The target is a YabP/YqfC family sporulation protein from Eubacteriales: MTQVHFYDQTCVHVDGYRQIVSFDTTQVLLRCKKNMLVIEGNALRIASFDEAEITVRGDIAAVRWKVEEAEKHA

The starting antibody Fv, with heavy (H:) and light (L:) chains each numbered sequentially and target residues left unprefixed, is: VH: QVQLVESGGGLVQPGRSLRLSCAASGFTFSSYIMHWVRQVPGKGLEWVSGILNLEDLAVYADFVKGRFTIARDNAKNSLFLQMNSLRAEDTALYYCAKLSRIGGRDYYAMDVWGQGTTVTVSS VL: AIQMTQSPSSLSASVGDRVTITCRTSQTIDSYLNWYQQKPGKAPKLLIYDASSLQSGVPSRFSGSGYGTDFTLTISSLQPEDFATYFCQQNYVQRAAFGQGTKVEIK

Structure prediction before any mutation:
């Protein structure tokens, strides 16, 4: 089970992620059991992480489940 | 084209240190998580370490036990493995590998590997 | 750590044979399993990702199946270029792990 905890607009703690798959200062992408979790903002940094928990600090704008984009066909 | 070229391997005595390098080209190096994987003679592949696309954020296999440090220099498109307190069991062919998004999907895997650099630890 | 066990460790087969390799994991990894092919003197090459999806450029004679803890790589009609060592790799958590390999040799 994935749990997301907001601490004001400056910190997000995620419990139950499986992989960090991409990270830059505006976006952290985490694979969880079912879907990708997206942490969006500015000046993002990973403050700490282990095998199941991660803390992201910065200017947090949003946390959302990413829906995989459907391929377009002619 | 995407290329990874390892260097810095050689013959060293137990207890000594060695620094491996991996030169990356053909992609935006700073956007990708990178790995070291080794192949021990007579055994299979062993994952050694991974580093996030920002410096100083790394994970290690349990057998490393603080002896190895992965690092990257994004300005120089370079990945490194500092290996200290080397032991005979560290003898292996060391590969760097790039974690990439596969098949236009939200699935990531090590799809591009270098040719490897050989480390031999013996008296 | 997730343990990966391949079976068999080696096999001998003829061109045209159907070859099956298994990989078992110490805990569920859902579908997050990759298969790699390695020829002597070469780096591993990704064949199959997410248990059953073929990597671009991989011939359709390769297929993968499985979910949870039991996974299978099948070569439907072995070709001369398929004599190699095959590795499974769990892609379920940050710390990757590989099986010990299965060497496919000419009979």
């Amino acid at each position: 089970m994935t749990q997301v905890h907001f601490y004001d607009q400056t910190c997000v703690h995620v419990d139950g992620y499986r992989q960090i798959v991409s990270f830059d200062t505006t976006q952290v992408l985490l694979r969880c059991k079912k879907n990708m979790l997206v942490i969006e903002g500015n000046a993002l940094r990973i403050a700490s992480f282990d095998e199941a928990e991660i803390t992201v600090r910065g200017d947090i704008a949003a946390v959302r489940w990413k829906v995989e984009e459907a391929e377009k066909h002619a | 084209q995407v290329q990874l070229v390892e260097s810095g391997g050689g013959l060293v005595q137990p207890g000594r240190s060695l620094r491996l390098s991996c030169a990356a080209s053909g992609f935006t190096f700073s956007s990708y998580i990178m790995h070291w994987v080794r192949q021990v003679p007579g055994k299979g592949l062993e994952w050694v370490s991974g580093i996030l696309n920002l410096e100083d954020l790394a994970v290690y296999a349990d057998f490393v036990k603080g002896r190895f440090t992965i690092a990257r220099d994004n300005a120089k498109n370079s990945l490194f493995l500092q290996m200290n307190s080397l032991r005979a069991e560290d003898t292996a062919l060391y590969y760097c590998a790039k974690l990439s998004r596969i098949g236009g999907r939200d699935y990531y895997a090590m799809d591009v590997w270098g040719q490897g650099t050989t480390v031999t630890v013996s008296s | 750590a997730i343990q990966m066990t391949q079976s068999p460790s080696s096999l001998s087969a003829s061109v045209g044979d159907r070859v099956t390799i298994t990989c078992r994991t110490s805990q569920t990894i859902d579908s997050y399993l990759n298969w790699y092919q390695q020829k002597p003197g070469k780096a591993p090459k990704l064949l199959i990702y997410d248990a059953s999806s073929l990597q671009s450029g991989v011939p359709s004679r390769f297929s993968g199946s499985g979910y949870g803890t039991d996974f299978t790589l099948t070569i439907s009609s072995l070709q001369p270029e398929d004599f190699a060592t095959y590795f499974c790799q769990q892609n379920y958590v940050q710390r990757a792990a590989f099986g010990q390999g299965t060497k496919v040799e000419i009979k």

All structures and effects described here come from a model, so they are plausible predictions that no experiment has checked.

## Candidate 1

L:Arg95→Pro, in CDR-L3, is predicted to be damaging relative to the starting design, our first reference. Arginine forms a salt bridge with Glu51, while proline makes no lasting target contact. The backbone hydrogen bond from L:Asn91 to Gln19 also goes, so proline may distort the loop besides removing its charge.

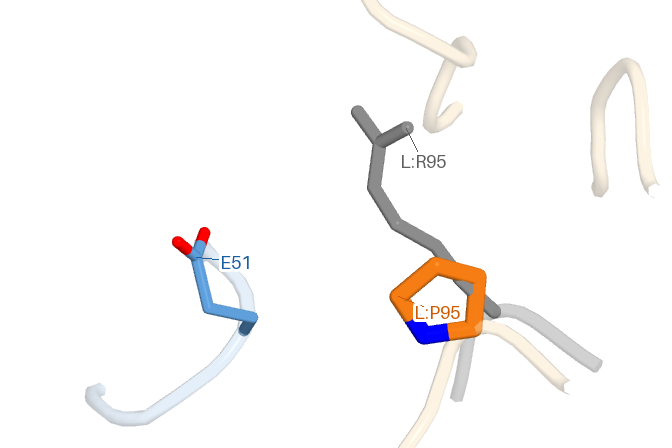
L:Arg95→Pro near Glu51, with the old side chain gray, the new one orange and target residues blue. Here and below, any dashes link polar atoms that lie close in one sampled model; the text goes by what most predictions agree on, which may be fewer bonds.

## Candidate 2

With H:Leu54→Pro in CDR-H2 and H:Asp106→His in CDR-H3, predicted affinity falls sharply. In the reference, the leucine rests against Phe23, and the aspartate touches Met36 and pairs with Lys66. The candidate has no reliable modelled pose, and neither change can be blamed individually.

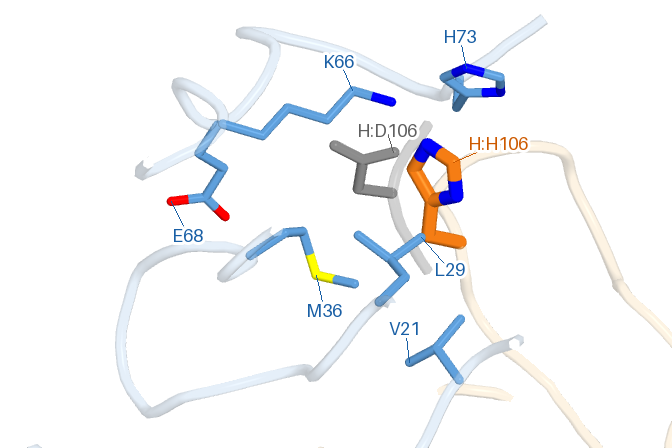
H:Asp106→His with Val21, Leu29, Met36 and Lys66.

## Candidate 3

Together, H:Asp106→Tyr and L:Tyr92→Glu lower predicted affinity. The new tyrosine still contacts Met36 and Lys66, but a hydrogen bond replaces the salt bridge. In CDR-L3, glutamate trades an aromatic ring for salt bridges to Arg18 and Arg31. These apparently fail to offset what the two changes give up.

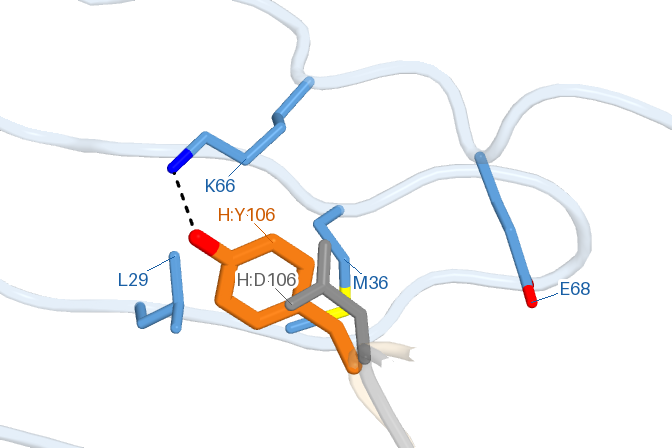
H:Asp106→Tyr with Leu29, Met36, Lys66 and Glu68.

## Candidate 4

L:Gln94→Tyr is predicted to be severely damaging. This CDR-L3 glutamine lies against Ile20 and hydrogen-bonds to its backbone, while its own backbone bonds to that of Arg18. Tyrosine yields no trustworthy pose, perhaps because a rigid ring cannot fit where the slender amide does.

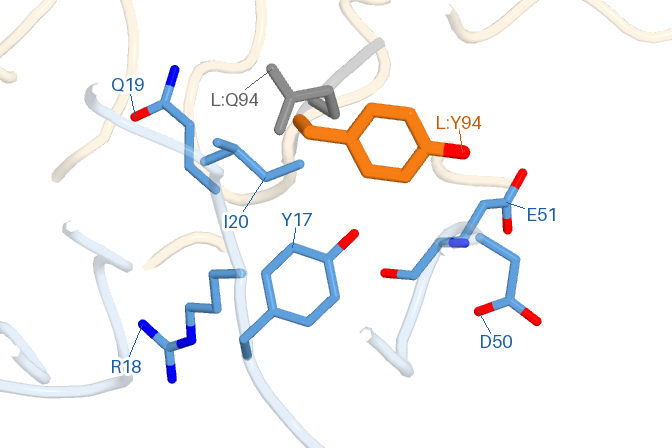
L:Gln94→Tyr with Arg18, Gln19, Ile20 and Glu51.

## Candidate 5

Predicted affinity falls steeply when H:Leu54→Pro is combined with L:Gln94→Phe. Again the model cannot place the binder convincingly. Phenylalanine lacks the amide that bonds to the Ile20 backbone, and proline may strain CDR-H2 beside Phe23, so either could be responsible.

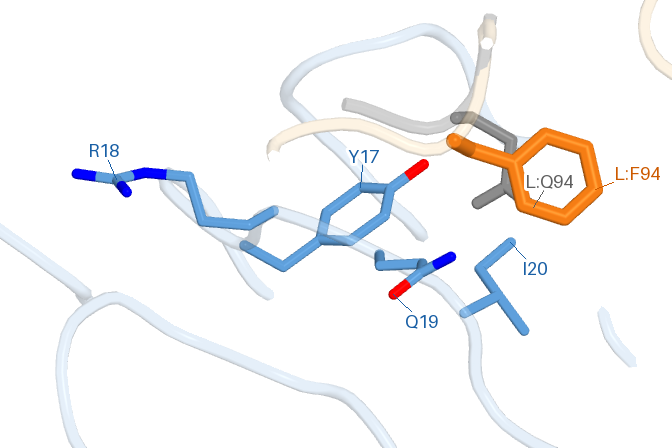
L:Gln94→Phe with Tyr17, Arg18, Gln19 and Ile20.

## Candidate 6

For L:Asn91→Thr, the prediction is a fall in affinity. Asparagine hydrogen-bonds to Gln19 through both side chain and backbone, whereas threonine offers a backbone bond to Arg31 instead. L:Val93 loses its bond to Gln19 too, suggesting that asparagine helps align CDR-L3 with this strand.

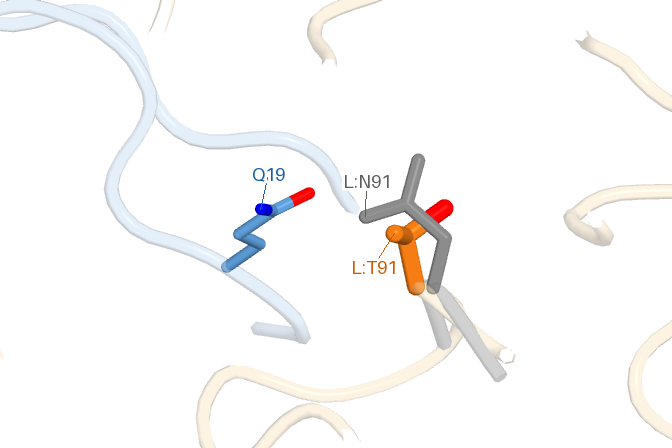
L:Asn91→Thr beside Gln19.

## Candidate 7

The CDR-H2 pair H:Leu52→Phe and H:Glu55→Gln is predicted to be advantageous. Phenylalanine keeps leucine's contacts with Ile20 and Phe49 and also reaches Phe23. Where glutamate had no stable contact, glutamine settles against Phe23, Arg45 and Ile46, hydrogen-bonding to the Ile46 backbone. A larger ring and a neutral amide both plausibly suit this mostly hydrophobic patch, though their contributions are not separated here. This becomes the reference.

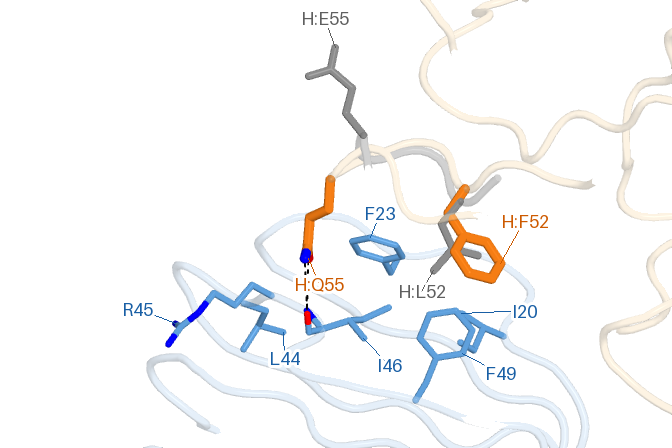
H:Leu52→Phe and H:Glu55→Gln with Ile20, Phe23, Arg45, Ile46 and Phe49.

## Candidate 8

L:Asp30→Tyr, in CDR-L1, raises predicted affinity. The salt bridge to Lys33 gives way to packing against Lys33 and Lys34, whose long hydrocarbon stems can support a ring. Heavy-chain contacts shift too: H:Asp106 gains Leu29 and H:Tyr108 gains Ser22, while H:Phe52 leaves Phe49. The benefit may therefore be partly nonlocal. The change joins the reference.

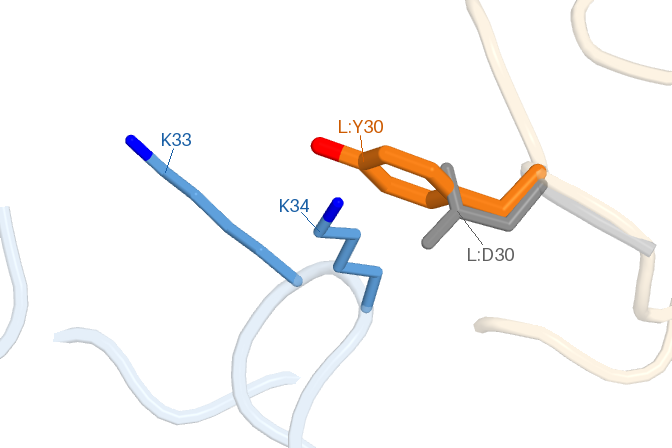
L:Asp30→Tyr with Lys33 and Lys34, the old binder superimposed on the new pose.

## Candidate 9

H:Arg105→Ser is predicted to be tolerated, leaving affinity about level. This CDR-H3 arginine only grazes Glu71, and serine has no persistent contact, so there is probably little to lose. The reference keeps arginine.

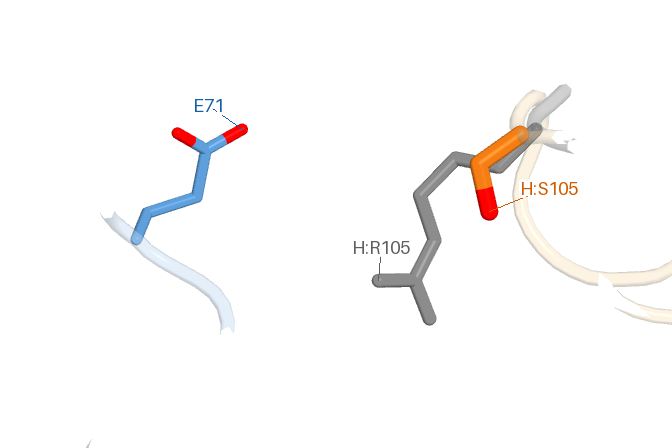
H:Arg105→Ser near Glu71.

## Candidate 10

Making both H:Leu57→Asp and L:Tyr92→Phe brings a large fall in predicted affinity. The CDR-H2 leucine covers Phe23, Ile46 and Phe49, but aspartate retains only Phe49 and brings charge to a hydrophobic surface. Phenylalanine keeps Arg18 and Arg31 but loses tyrosine's packing and hydrogen bond with Lys33. Both changes could contribute.

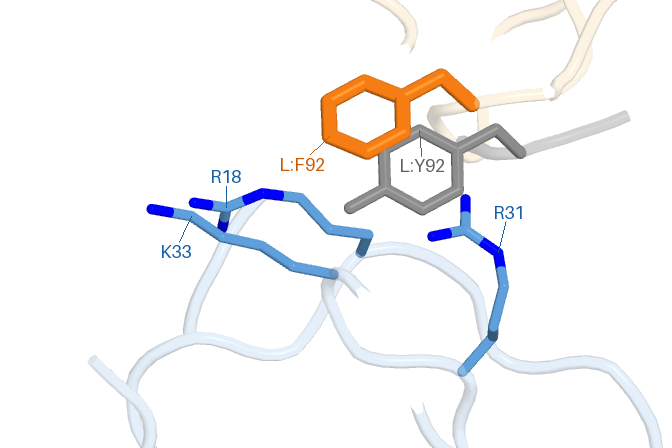
L:Tyr92→Phe with Arg18, Arg31 and Lys33.

## Candidate 11

Predicted affinity rises with H:Leu54→Phe. Both side chains lie against Phe23 and Asp24, so the identity of the partners does not explain the gain. A broad, flat ring may simply cover them better. The change is carried into the reference, although L:Tyr92 loses its hydrogen bond to the Lys33 backbone.

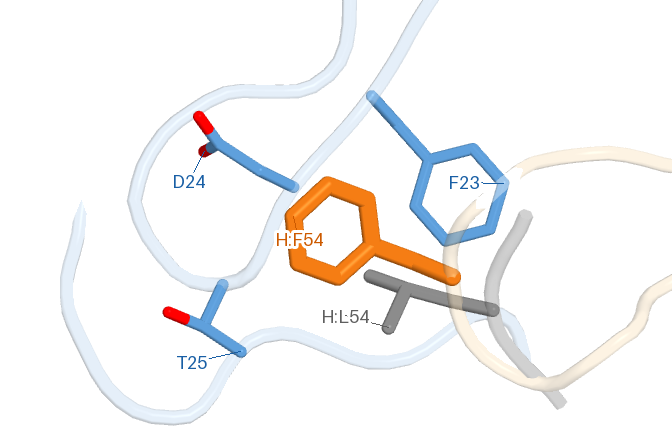
H:Leu54→Phe with Phe23, Asp24 and Thr25.

## Candidate 12

L:Arg95→Lys leaves predicted affinity essentially unchanged. Lysine preserves the salt bridge to Glu51 and also packs against that residue. Read alongside the proline result, this suggests that either long, positive side chain serves. The reference stays as it is.

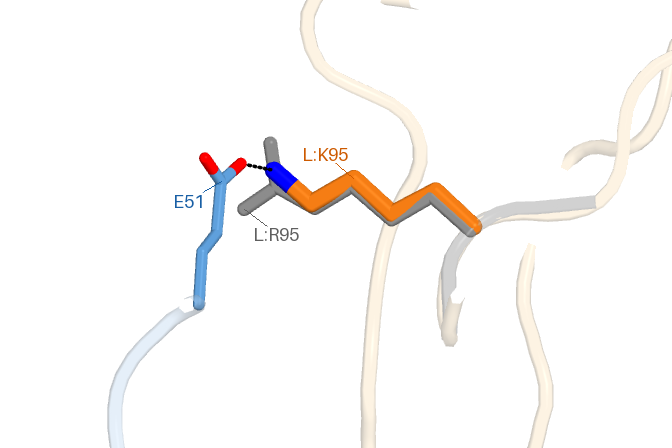
L:Arg95→Lys beside Glu51.

## Candidate 13

The model predicts L:Tyr92→Ser to be highly damaging. Tyrosine spreads across Arg18, Arg31 and Lys33, while serine manages only a hydrogen bond to Arg18. L:Val93 also loses its backbone bond to Gln19. A hydroxyl alone seems unable to replace a ring among these long, basic side chains.

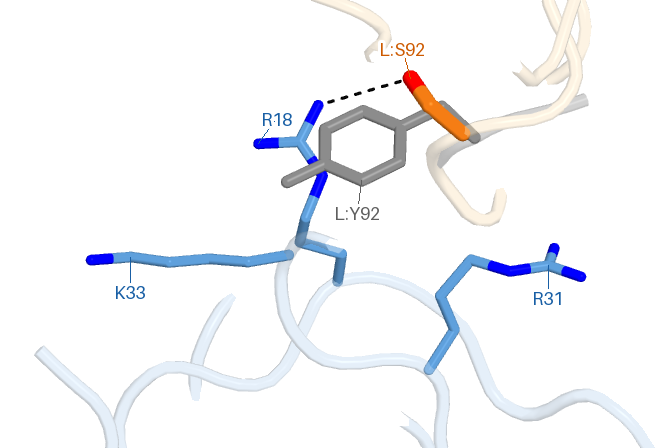
L:Tyr92→Ser with Arg18, Arg31 and Lys33.

## Candidate 14

With H:Phe54→Met, predicted affinity falls. Methionine still touches Phe23 and Asp24, so no lost partner accounts for the result. Since leucine also trails phenylalanine, aromatic shape probably adds something beyond hydrophobicity.

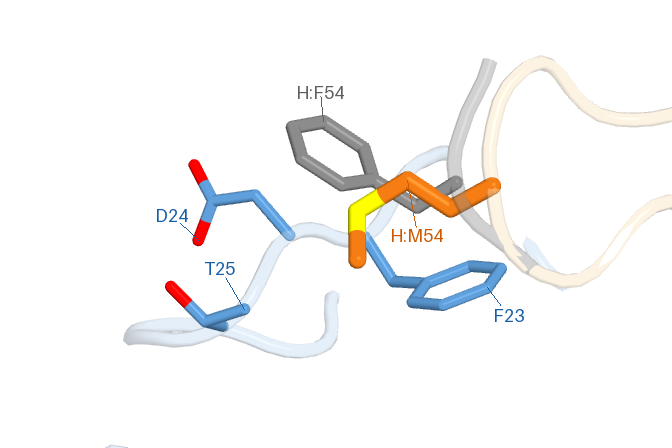
H:Phe54→Met with Phe23, Asp24 and Thr25.

## Candidate 15

H:Phe52→Leu restores the starting residue, and predicted affinity falls markedly. Leucine holds Ile20 but not Phe23, while H:Leu57 also loses Phe23 and H:Phe54 slides from Asp24 to Thr25. The ring may organize CDR-H2 around Phe23. This isolates the value of H:Phe52 in the current reference, though not that of H:Gln55.

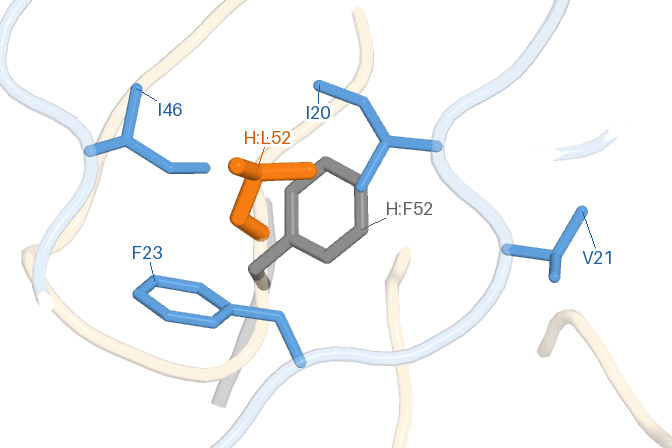
H:Phe52→Leu with Ile20, Val21, Phe23 and Ile46.

## Candidate 16

H:Leu99→Trp plus H:Arg105→Ser, both in CDR-H3, is predicted to be damaging. Unlike leucine, tryptophan engages the target, packing against Gln19 and hydrogen-bonding to the Val21 backbone. However, L:Val93 loses its contacts with Arg18 and Gln19. Position 105 remains peripheral, and serine was tolerated there earlier, so crowding by tryptophan is the likelier cause.

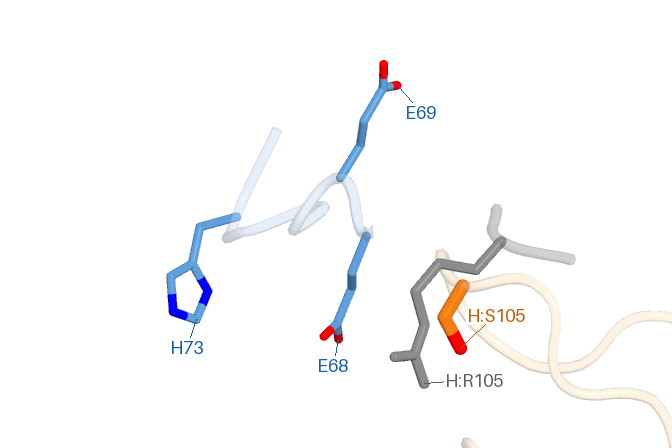
H:Arg105→Ser near Glu68, Glu69 and His73.

## Candidate 17

A large drop in predicted affinity follows H:Phe54→Asn. Asparagine keeps Phe23 but loses Asp24, and H:Leu57 comes away from Phe23. A small polar amide probably covers this aromatic patch poorly, consistent with methionine's milder penalty.

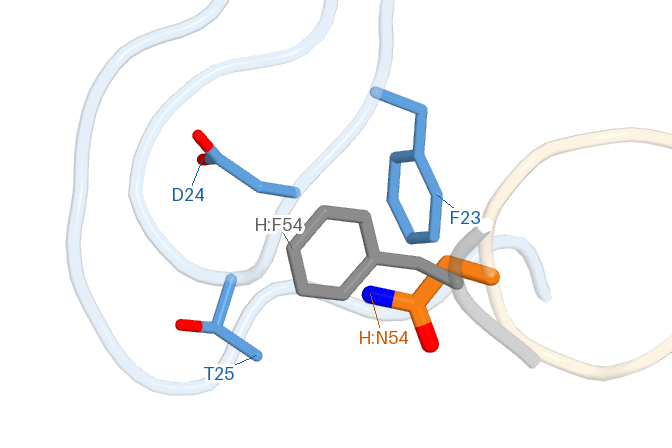
H:Phe54→Asn with Phe23, Asp24 and Thr25.

## The resulting design

The best design overall is candidate 11, which carries H:Leu52→Phe, H:Leu54→Phe, H:Glu55→Gln and L:Asp30→Tyr. Its predicted affinity is far above that of the starting design, and its interface is modelled with confidence.

Its sequence is: VH: QVQLVESGGGLVQPGRSLRLSCAASGFTFSSYIMHWVRQVPGKGLEWVSGIFNFQDLAVYADFVKGRFTIARDNAKNSLFLQMNSLRAEDTALYYCAKLSRIGGRDYYAMDVWGQGTTVTVSS VL: AIQMTQSPSSLSASVGDRVTITCRTSQTIYSYLNWYQQKPGKAPKLLIYDASSLQSGVPSRFSGSGYGTDFTLTISSLQPEDFATYFCQQNYVQRAAFGQGTKVEIK

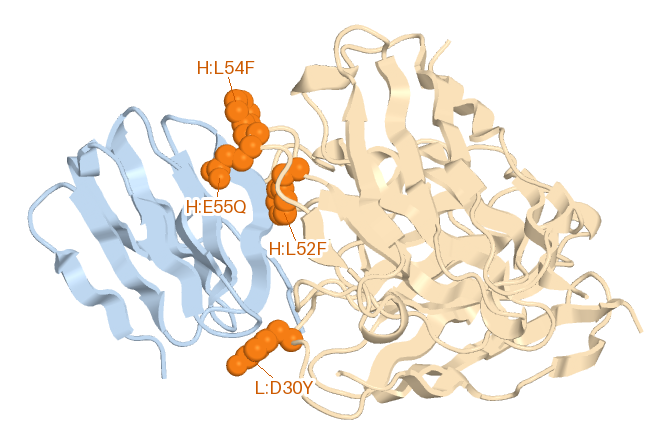
The whole final complex, with the target pale blue, the binder pale orange and side chains that differ from the start as orange spheres.

## What this target wants from a binder

The predictions favor aromatic and hydrophobic cover over Ile20, Phe23, Ile46 and Phe49. Phenylalanine is preferred at H:52 and H:54. H:Leu57 and the neutral H:Gln55 complete the patch, although neither was changed alone.

Around Arg18, Arg31, Lys33 and Lys34, they favor tyrosines at L:30 and L:92, so a basic surface does not automatically call for acidic partners. Along the strand from Arg18 to Ile20, they favor keeping the hydrogen-bonding amides of L:Asn91 and L:Gln94. Glu51 suits arginine or lysine at L:95. H:Asp106 retains its salt bridge to Lys66, though its individual worth is untested, and H:105 appears to matter little.

The predictions argue against a ring at L:94, proline at L:95, threonine at L:91, and smaller non-aromatic residues at H:52, H:54 or L:92. They also suggest caution with bulk at H:99 and charge at H:57. A new contact seems to help little if it disturbs the hydrogen bonds between CDR-L3 and Gln19.